Client: A binder tryptophan sits amid a largely nonpolar patch on my target, UPF0102 protein UT91_C0001G0083 from the Parcubacteria group.

The target sequence is: MLGQNKKIGKWGEQLAKDFLIKAGYQVIADNWTRKIGEIDLVAIKDNDIVFVEVKTRSTPFCGWGEEAVNHAKKKKISLLIDRYLLEEKKYQDFFPRFDIIIVELISLTPKFIHYENVLLT

The starting 80-residue minibinder is: MSRRDAASAKSPEDLEIDAIVASSGLSDAEAYELLSALLPRVIAAIAAVTDPEERRILVRSYWRVRVRIIIFGRRRRREQ

Computed backbone of the complex, before any changes:
């Protein structure tokens, strides 16, 4: 049985994908999965390749302010990006970037908060 | 169909890394150690830079160094 958080997260990822497409990004992978984990979205725009973490909020609780990706998650994401760039050599000249998209489903209309160029270092 | 020659597309920092490795005659183990020592310097440079375009270039260098560390690390183990 799928949990409510997993179902809500899946919907949030689709909304974030549509948001990026409307903003002029080309989404080239979603749920890019390897043994060590997954990258939610990979997109390109101009010469940037953008690795995206999607966070979905369906309740208004202590998540006010920018939600930090903790150190362990940043390390896992970094290993996944390493793997992607090693495997997908045609993007080696692109400018890699990590973004976070918060999808808020608290009201009738989804809200998006797009944090660009989040450092993983 | 690519319009760009891969060699002509290399950034200045890529050319420096490739040139150092190529011109020095480093073993795979030596290249691995050099690149591993370089990574903290690139991280520090990213933290210090304020110009967004310069940061963008340094971030690309960071990922290129990480990927090369993996490549030389694998080659090092196969040669040992």

Consultant: That is W63, on the binder's fourth helix, which supplies most of the interface. Nearby binder arginines reach target aspartates D48, D82 and D93. All structures and binding effects here are model predictions, so experiments might show something different.

Client: Hypothetically, would I to H at position 46, R to Q at 60 and W to H at 63 make this binder worse or better?

Consultant: Far worse, by prediction. In the starting design, our template, W63 lies against target S78, I81, L85, P96 and L120, R60 hydrogen-bonds to the backbone of target D93, and I46 grazes target L119. The variant cannot be placed reliably. Lost nonpolar coverage may contribute, but no replacement is isolated.

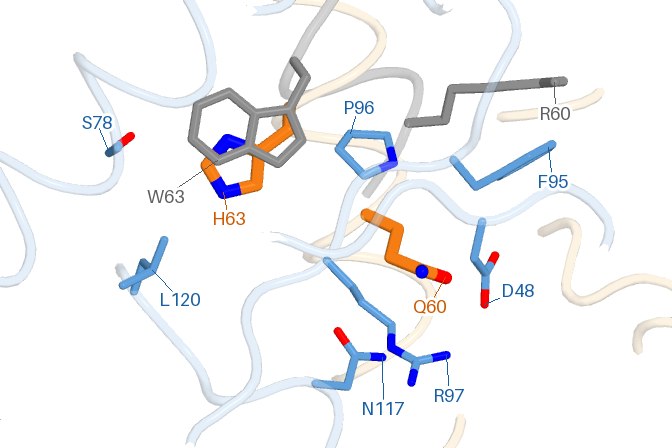
W to H at 63 and R to Q at 60, with old side chains gray, new ones orange and target residues, including S78, F95 and P96, blue. Each close-up shows one of several predicted models, with close polar atoms joined by dashes; some don't hold up in repeat predictions, and the text doesn't count them.

Client: Say whether Y to A at position 62, R to Q at 66 and R to T at 74 hurt or help binding.

Consultant: They hurt predicted binding badly. Template Y62 rests on target T121, R66 forms a salt bridge with target D82, and R74 skims target L86. With no dependable arrangement for the variant, the missing ring and charges all remain suspects.

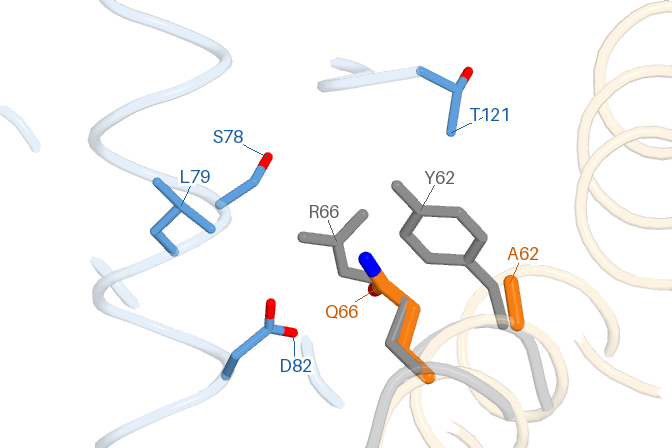
R to Q at 66 and Y to A at 62, overlaid on the template pose near target D82 and T121.

Client: Tell me whether R to Q at position 60, Y to F at 62 and W to H at 63 affect binding.

Consultant: They seem to: modelled binding weakens greatly, and the binder's placement becomes uncertain. Position 62 loses only a hydroxyl. The other replacements, both beside target P96, also occur in the first variant, which casts suspicion on that pair without separating them.

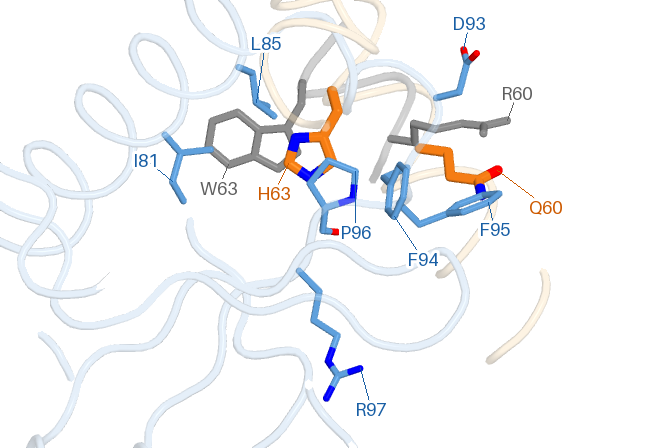
W to H at 63 and R to Q at 60, overlaid on the template pose near target L85, D93 and P96.

Client: Tell me plainly whether R to Y at position 56 helps or harms.

Consultant: It harms predicted binding severely. Template R56 pairs with target D48 and leans on target F95. Tyrosine instead meets target N117, with a backbone hydrogen bond, and the binder shifts. Binder V59 gains target N117 and L119, while R60 takes over target D48 and leaves D93 and P96. Binder W63 loses target S78. The original salt bridge may hold the helix in register.

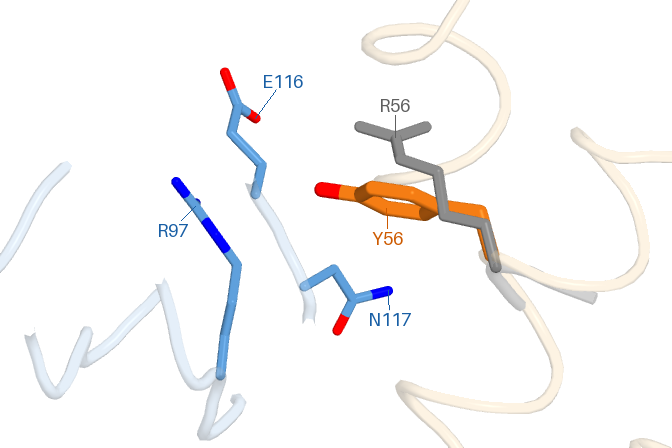
R to Y at 56, with the old binder overlaid on the new pose near target R97, E116 and N117.

Client: With R to H at position 66, is binding tightened or loosened?

Consultant: Greatly loosened, by the look of the prediction, which settles on no clear pose. Histidine is shorter than arginine and mostly neutral, so it probably cannot sustain the salt bridge to D82 on the target helix.

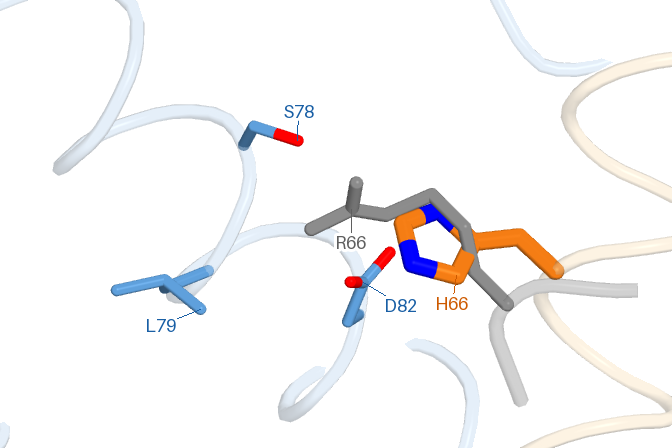
R to H at 66, beside target S78, L79 and D82.

Client: State how I to M at position 57, R to G at 64 and R to V at 66 alter the interaction.

Consultant: The computed interaction is sharply diminished, leaving no trustworthy geometry. Template I57 brushes target F95, R64 engages target Q92 and D93, and R66 pairs with target D82. Losing R66 could suffice, though glycine may also destabilize the helix.

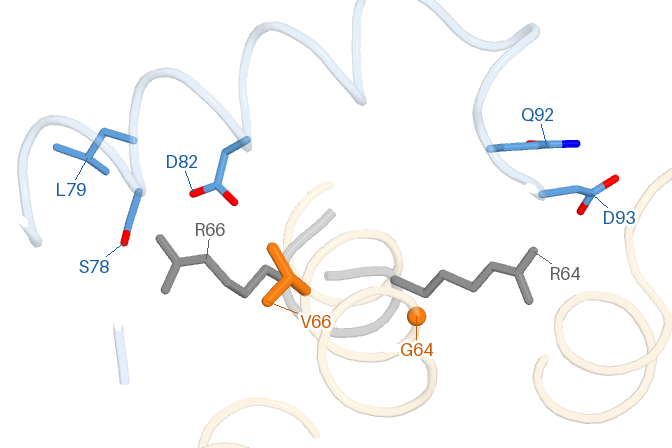
R to V at 66 and R to G at 64, overlaid on the template pose near target D82, Q92 and D93.

Client: Would R to H at position 56 make binding worse or better?

Consultant: Much worse in the model, with no convincing placement. Like tyrosine, histidine offers a ring but no dependable positive charge. That suggests the spot beside target D48 and F95 needs arginine's charge or reach.

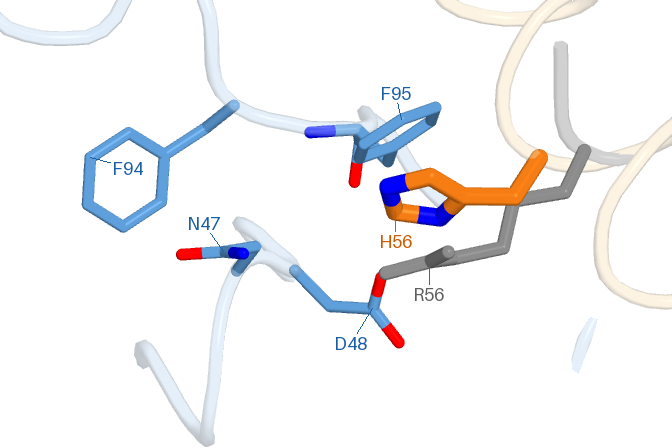
R to H at 56, overlaid on the template pose near target D48 and F95.

Client: Say whether E to Q at position 13, S to V at 61 and W to F at 63 hurt or help.

Consultant: They help predicted binding, and this variant becomes the template. Binder positions 13 and 61 make no lasting target contact before or after. F63 keeps target I81, L85 and P96 while giving up S78 and L120. The smaller ring may fit that nonpolar patch more comfortably, but this variant alone cannot assign credit.

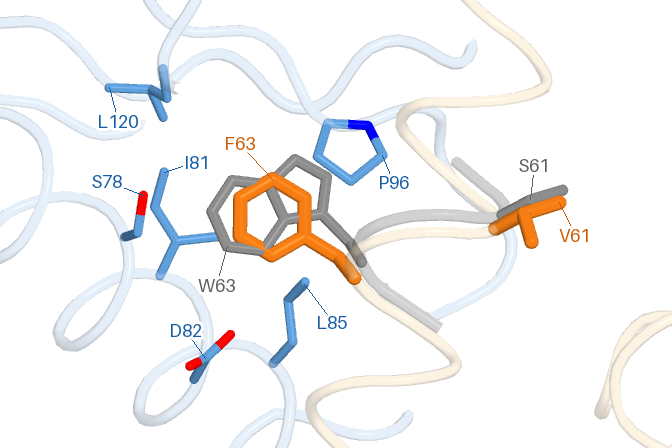
W to F at 63 and S to V at 61, with target I81, L85 and P96.

Client: Does F to A at position 63 affect binding?

Consultant: It seems to: predicted binding weakens. Alanine loses target I81 and only grazes L85 and P96. Binder V59 gains contact with target P96, but apparently cannot make up for the surface the ring covers.

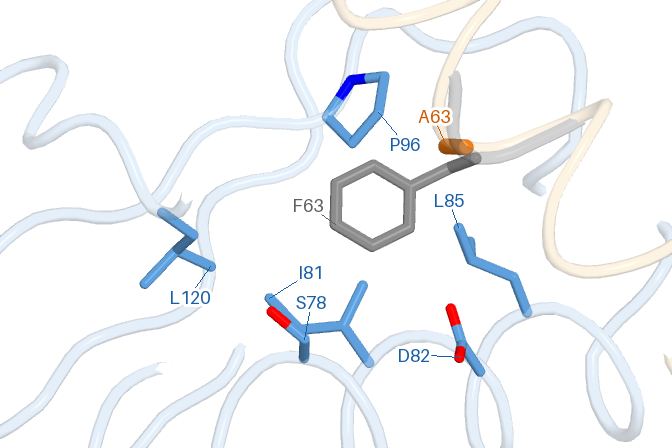
F to A at 63, facing target I81, L85 and P96.

Client: Plainly, does R to A at position 56 help or harm?

Consultant: It harms modelled binding greatly, and the pose is unresolved. Alanine cannot pair with target D48 and offers little to target F95. Since a small residue fails as the rings do, the likely problem is the absence of arginine rather than crowding.

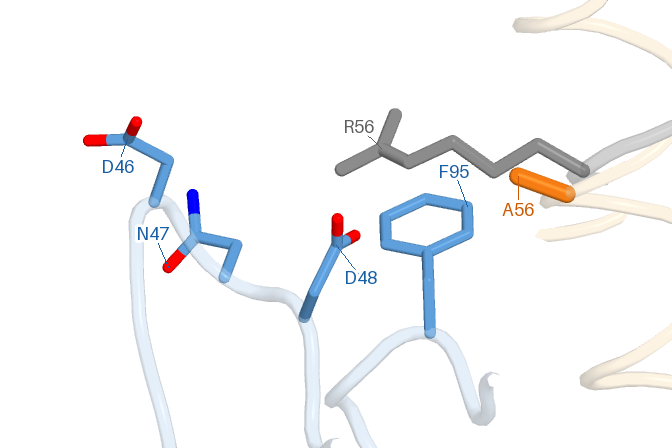
R to A at 56, overlaid on the template pose near target N47, D48 and F95.

Client: With R to K at position 55, F to L at 63 and R to L at 68, is binding tightened or loosened?

Consultant: Loosened a great deal, in the prediction. Template R55 and R68 only skim target L119 and Q92, respectively, whereas F63 is well seated. Leucine may be a poor substitute for a flat ring, but combined replacements and an uncertain pose leave that unproven.

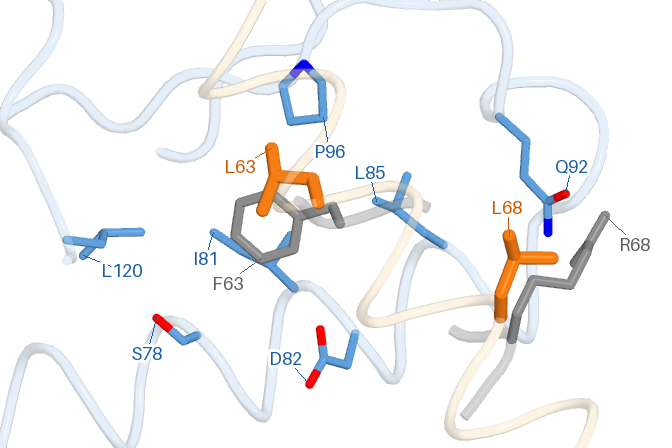
F to L at 63 and R to L at 68, overlaid on the template pose near target L85, Q92 and P96.

Client: State how F to W at position 63 alters the interaction.

Consultant: The predicted interaction is diminished. Tryptophan regains target S78 and L120 while keeping I81, L85 and P96, so the wider contact does not explain the result. Because binder Q13 and V61 stay in place, this reversal isolates a preference for phenylalanine.

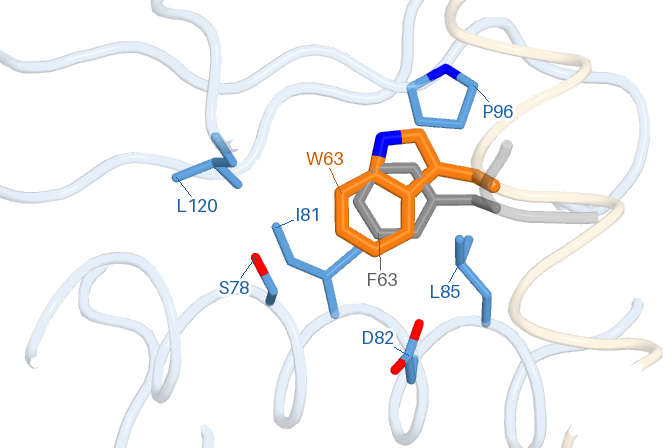
F to W at 63, among target S78, I81, L85, P96 and L120.

Client: Hypothetically, would R to A at position 68 make binding worse or better?

Consultant: Better, as computed, so A68 joins the template. Arginine only brushes target Q92, and alanine makes no persistent contact. Binder R64 also loses its hydrogen bond to the backbone of target Q92 and its salt bridge with D93, so those links appear dispensable. The contacts do not explain the gain; alanine's tendency to form helices is one possibility.

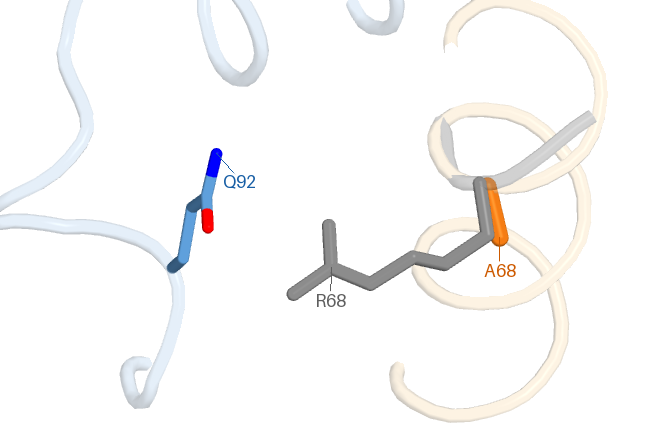
R to A at 68, near target Q92.

Client: Do R to Y at position 56, R to I at 60 and F to E at 63 hurt or help?

Consultant: They hurt heavily in the model, and no credible complex emerges. The variant removes the arginines that meet target D48 and D93, and puts a negative charge where the template's ring covers target I81, L85 and P96. Each could plausibly be costly.

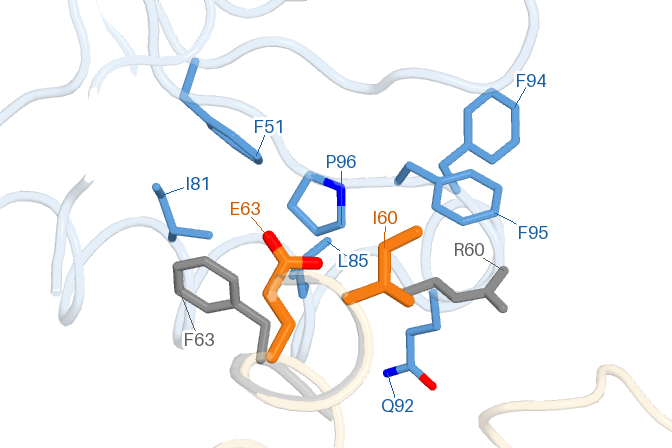
F to E at 63 and R to I at 60, overlaid on the template pose near target I81, L85, F95 and P96.

Client: Tell me whether R to S at position 60, R to E at 66 and R to F at 74 affect binding.

Consultant: They seem to: expected binding drops steeply, with the placement in doubt. Template R66 meets target S78 and D82, and glutamate would probably repel that aspartate. Serine also lacks R60's reach across target F95 and P96. The ring at binder position 74 cannot be judged separately.

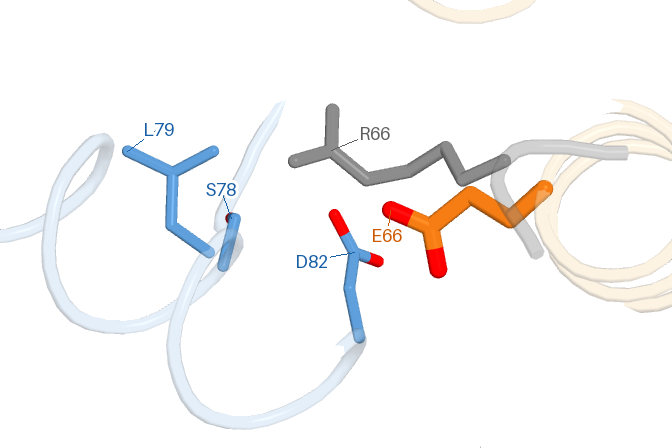
R to E at 66, overlaid on the template pose near target S78, L79 and D82.

Client: Tell me plainly whether R to E at position 74 helps or harms.

Consultant: Neither, really: predicted binding is about the same, and the template stays. A glancing contact with target L86 disappears, while binder R60 picks up target F94. Charge reversal is probably tolerated because this position lies at the edge of the interface.

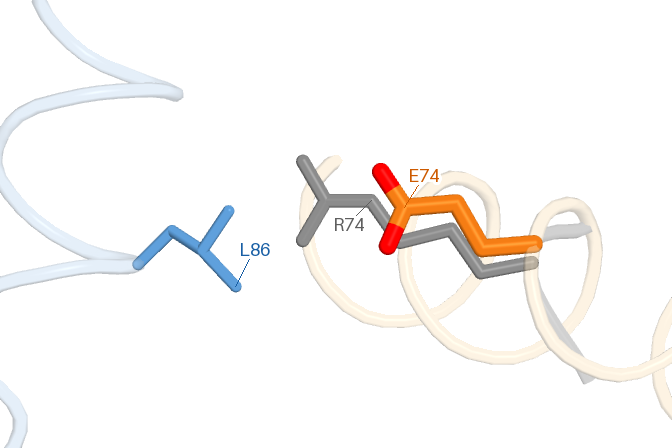
R to E at 74, near target L86.

Client: With S to A at position 8, is binding tightened or loosened?

Consultant: Seemingly neither, in the model, so the template keeps serine. This binder loop position has no sustained target contact with either side chain. Binder R60 again gains target F94, without evident benefit.

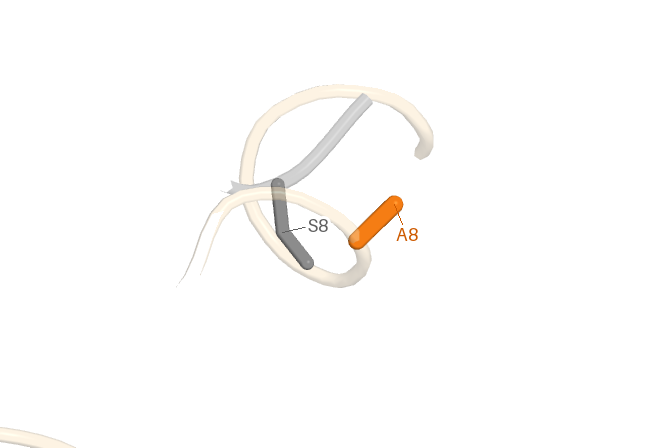
S to A at 8, with no target residue close enough to draw.

Client: State how Y to F at position 62, I to A at 71 and R to V at 74 alter the interaction.

Consultant: The modelled interaction is diminished. Binder F62 still rests on target T121, but A71 and V74 both lose target L86. Since position 74 tolerates glutamate, shortening I71 is the likeliest cause, though it is not isolated.

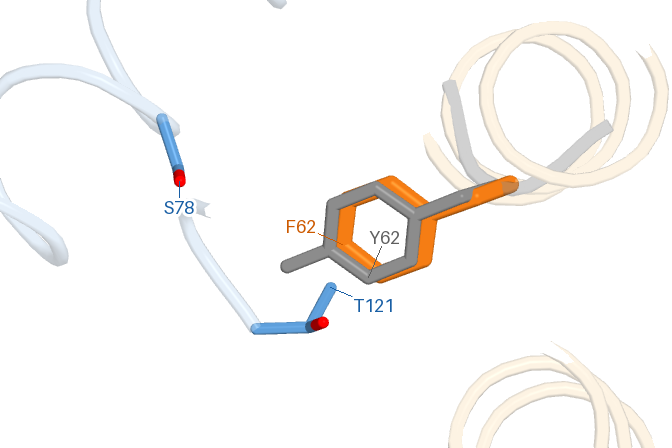
Y to F at 62, with target S78 and T121.

Client: Which design comes out best overall?

Consultant: The one carrying E to Q at position 13, S to V at 61, W to F at 63 and R to A at 68. It is predicted to bind far better than the start, with a confidently modelled interface.

Its sequence is: MSRRDAASAKSPQDLEIDAIVASSGLSDAEAYELLSALLPRVIAAIAAVTDPEERRILVRVYFRVRVAIIIFGRRRRREQ

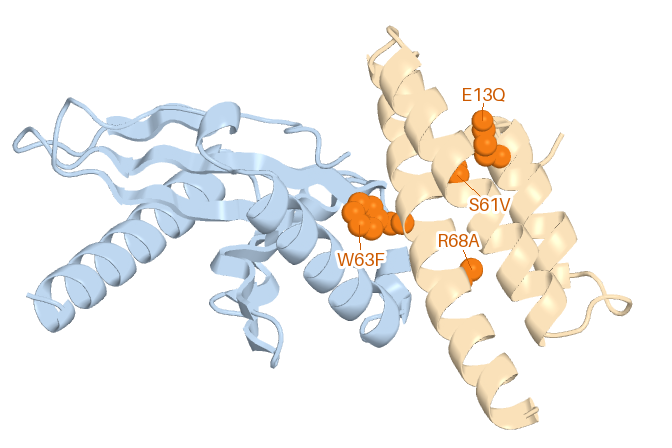
The final complex, with the target pale blue, the binder pale orange and side chains that differ from the start as orange spheres.

Client: What does this target want from a binder?

Consultant: The predictions favor a helix with an aromatic center flanked by arginines. At binder position 63, phenylalanine beats tryptophan and alanine against target I81, L85 and P96. Keep R56 for target D48 and F95, and R66 for target D82. Evidence from combined replacements also favors R60 along target D93, F95 and P96, and a bulky nonpolar residue at 71 against target L86. Binder Y62, V67 and I70 complete the interface at target T121, L86 and D82, respectively.

Charge appears unnecessary at binder position 68, where alanine is preferred, and can be reversed at 74. Avoid removing the positive charge at 56 or 66, stripping the ring from 63, or, less certainly, making that position polar.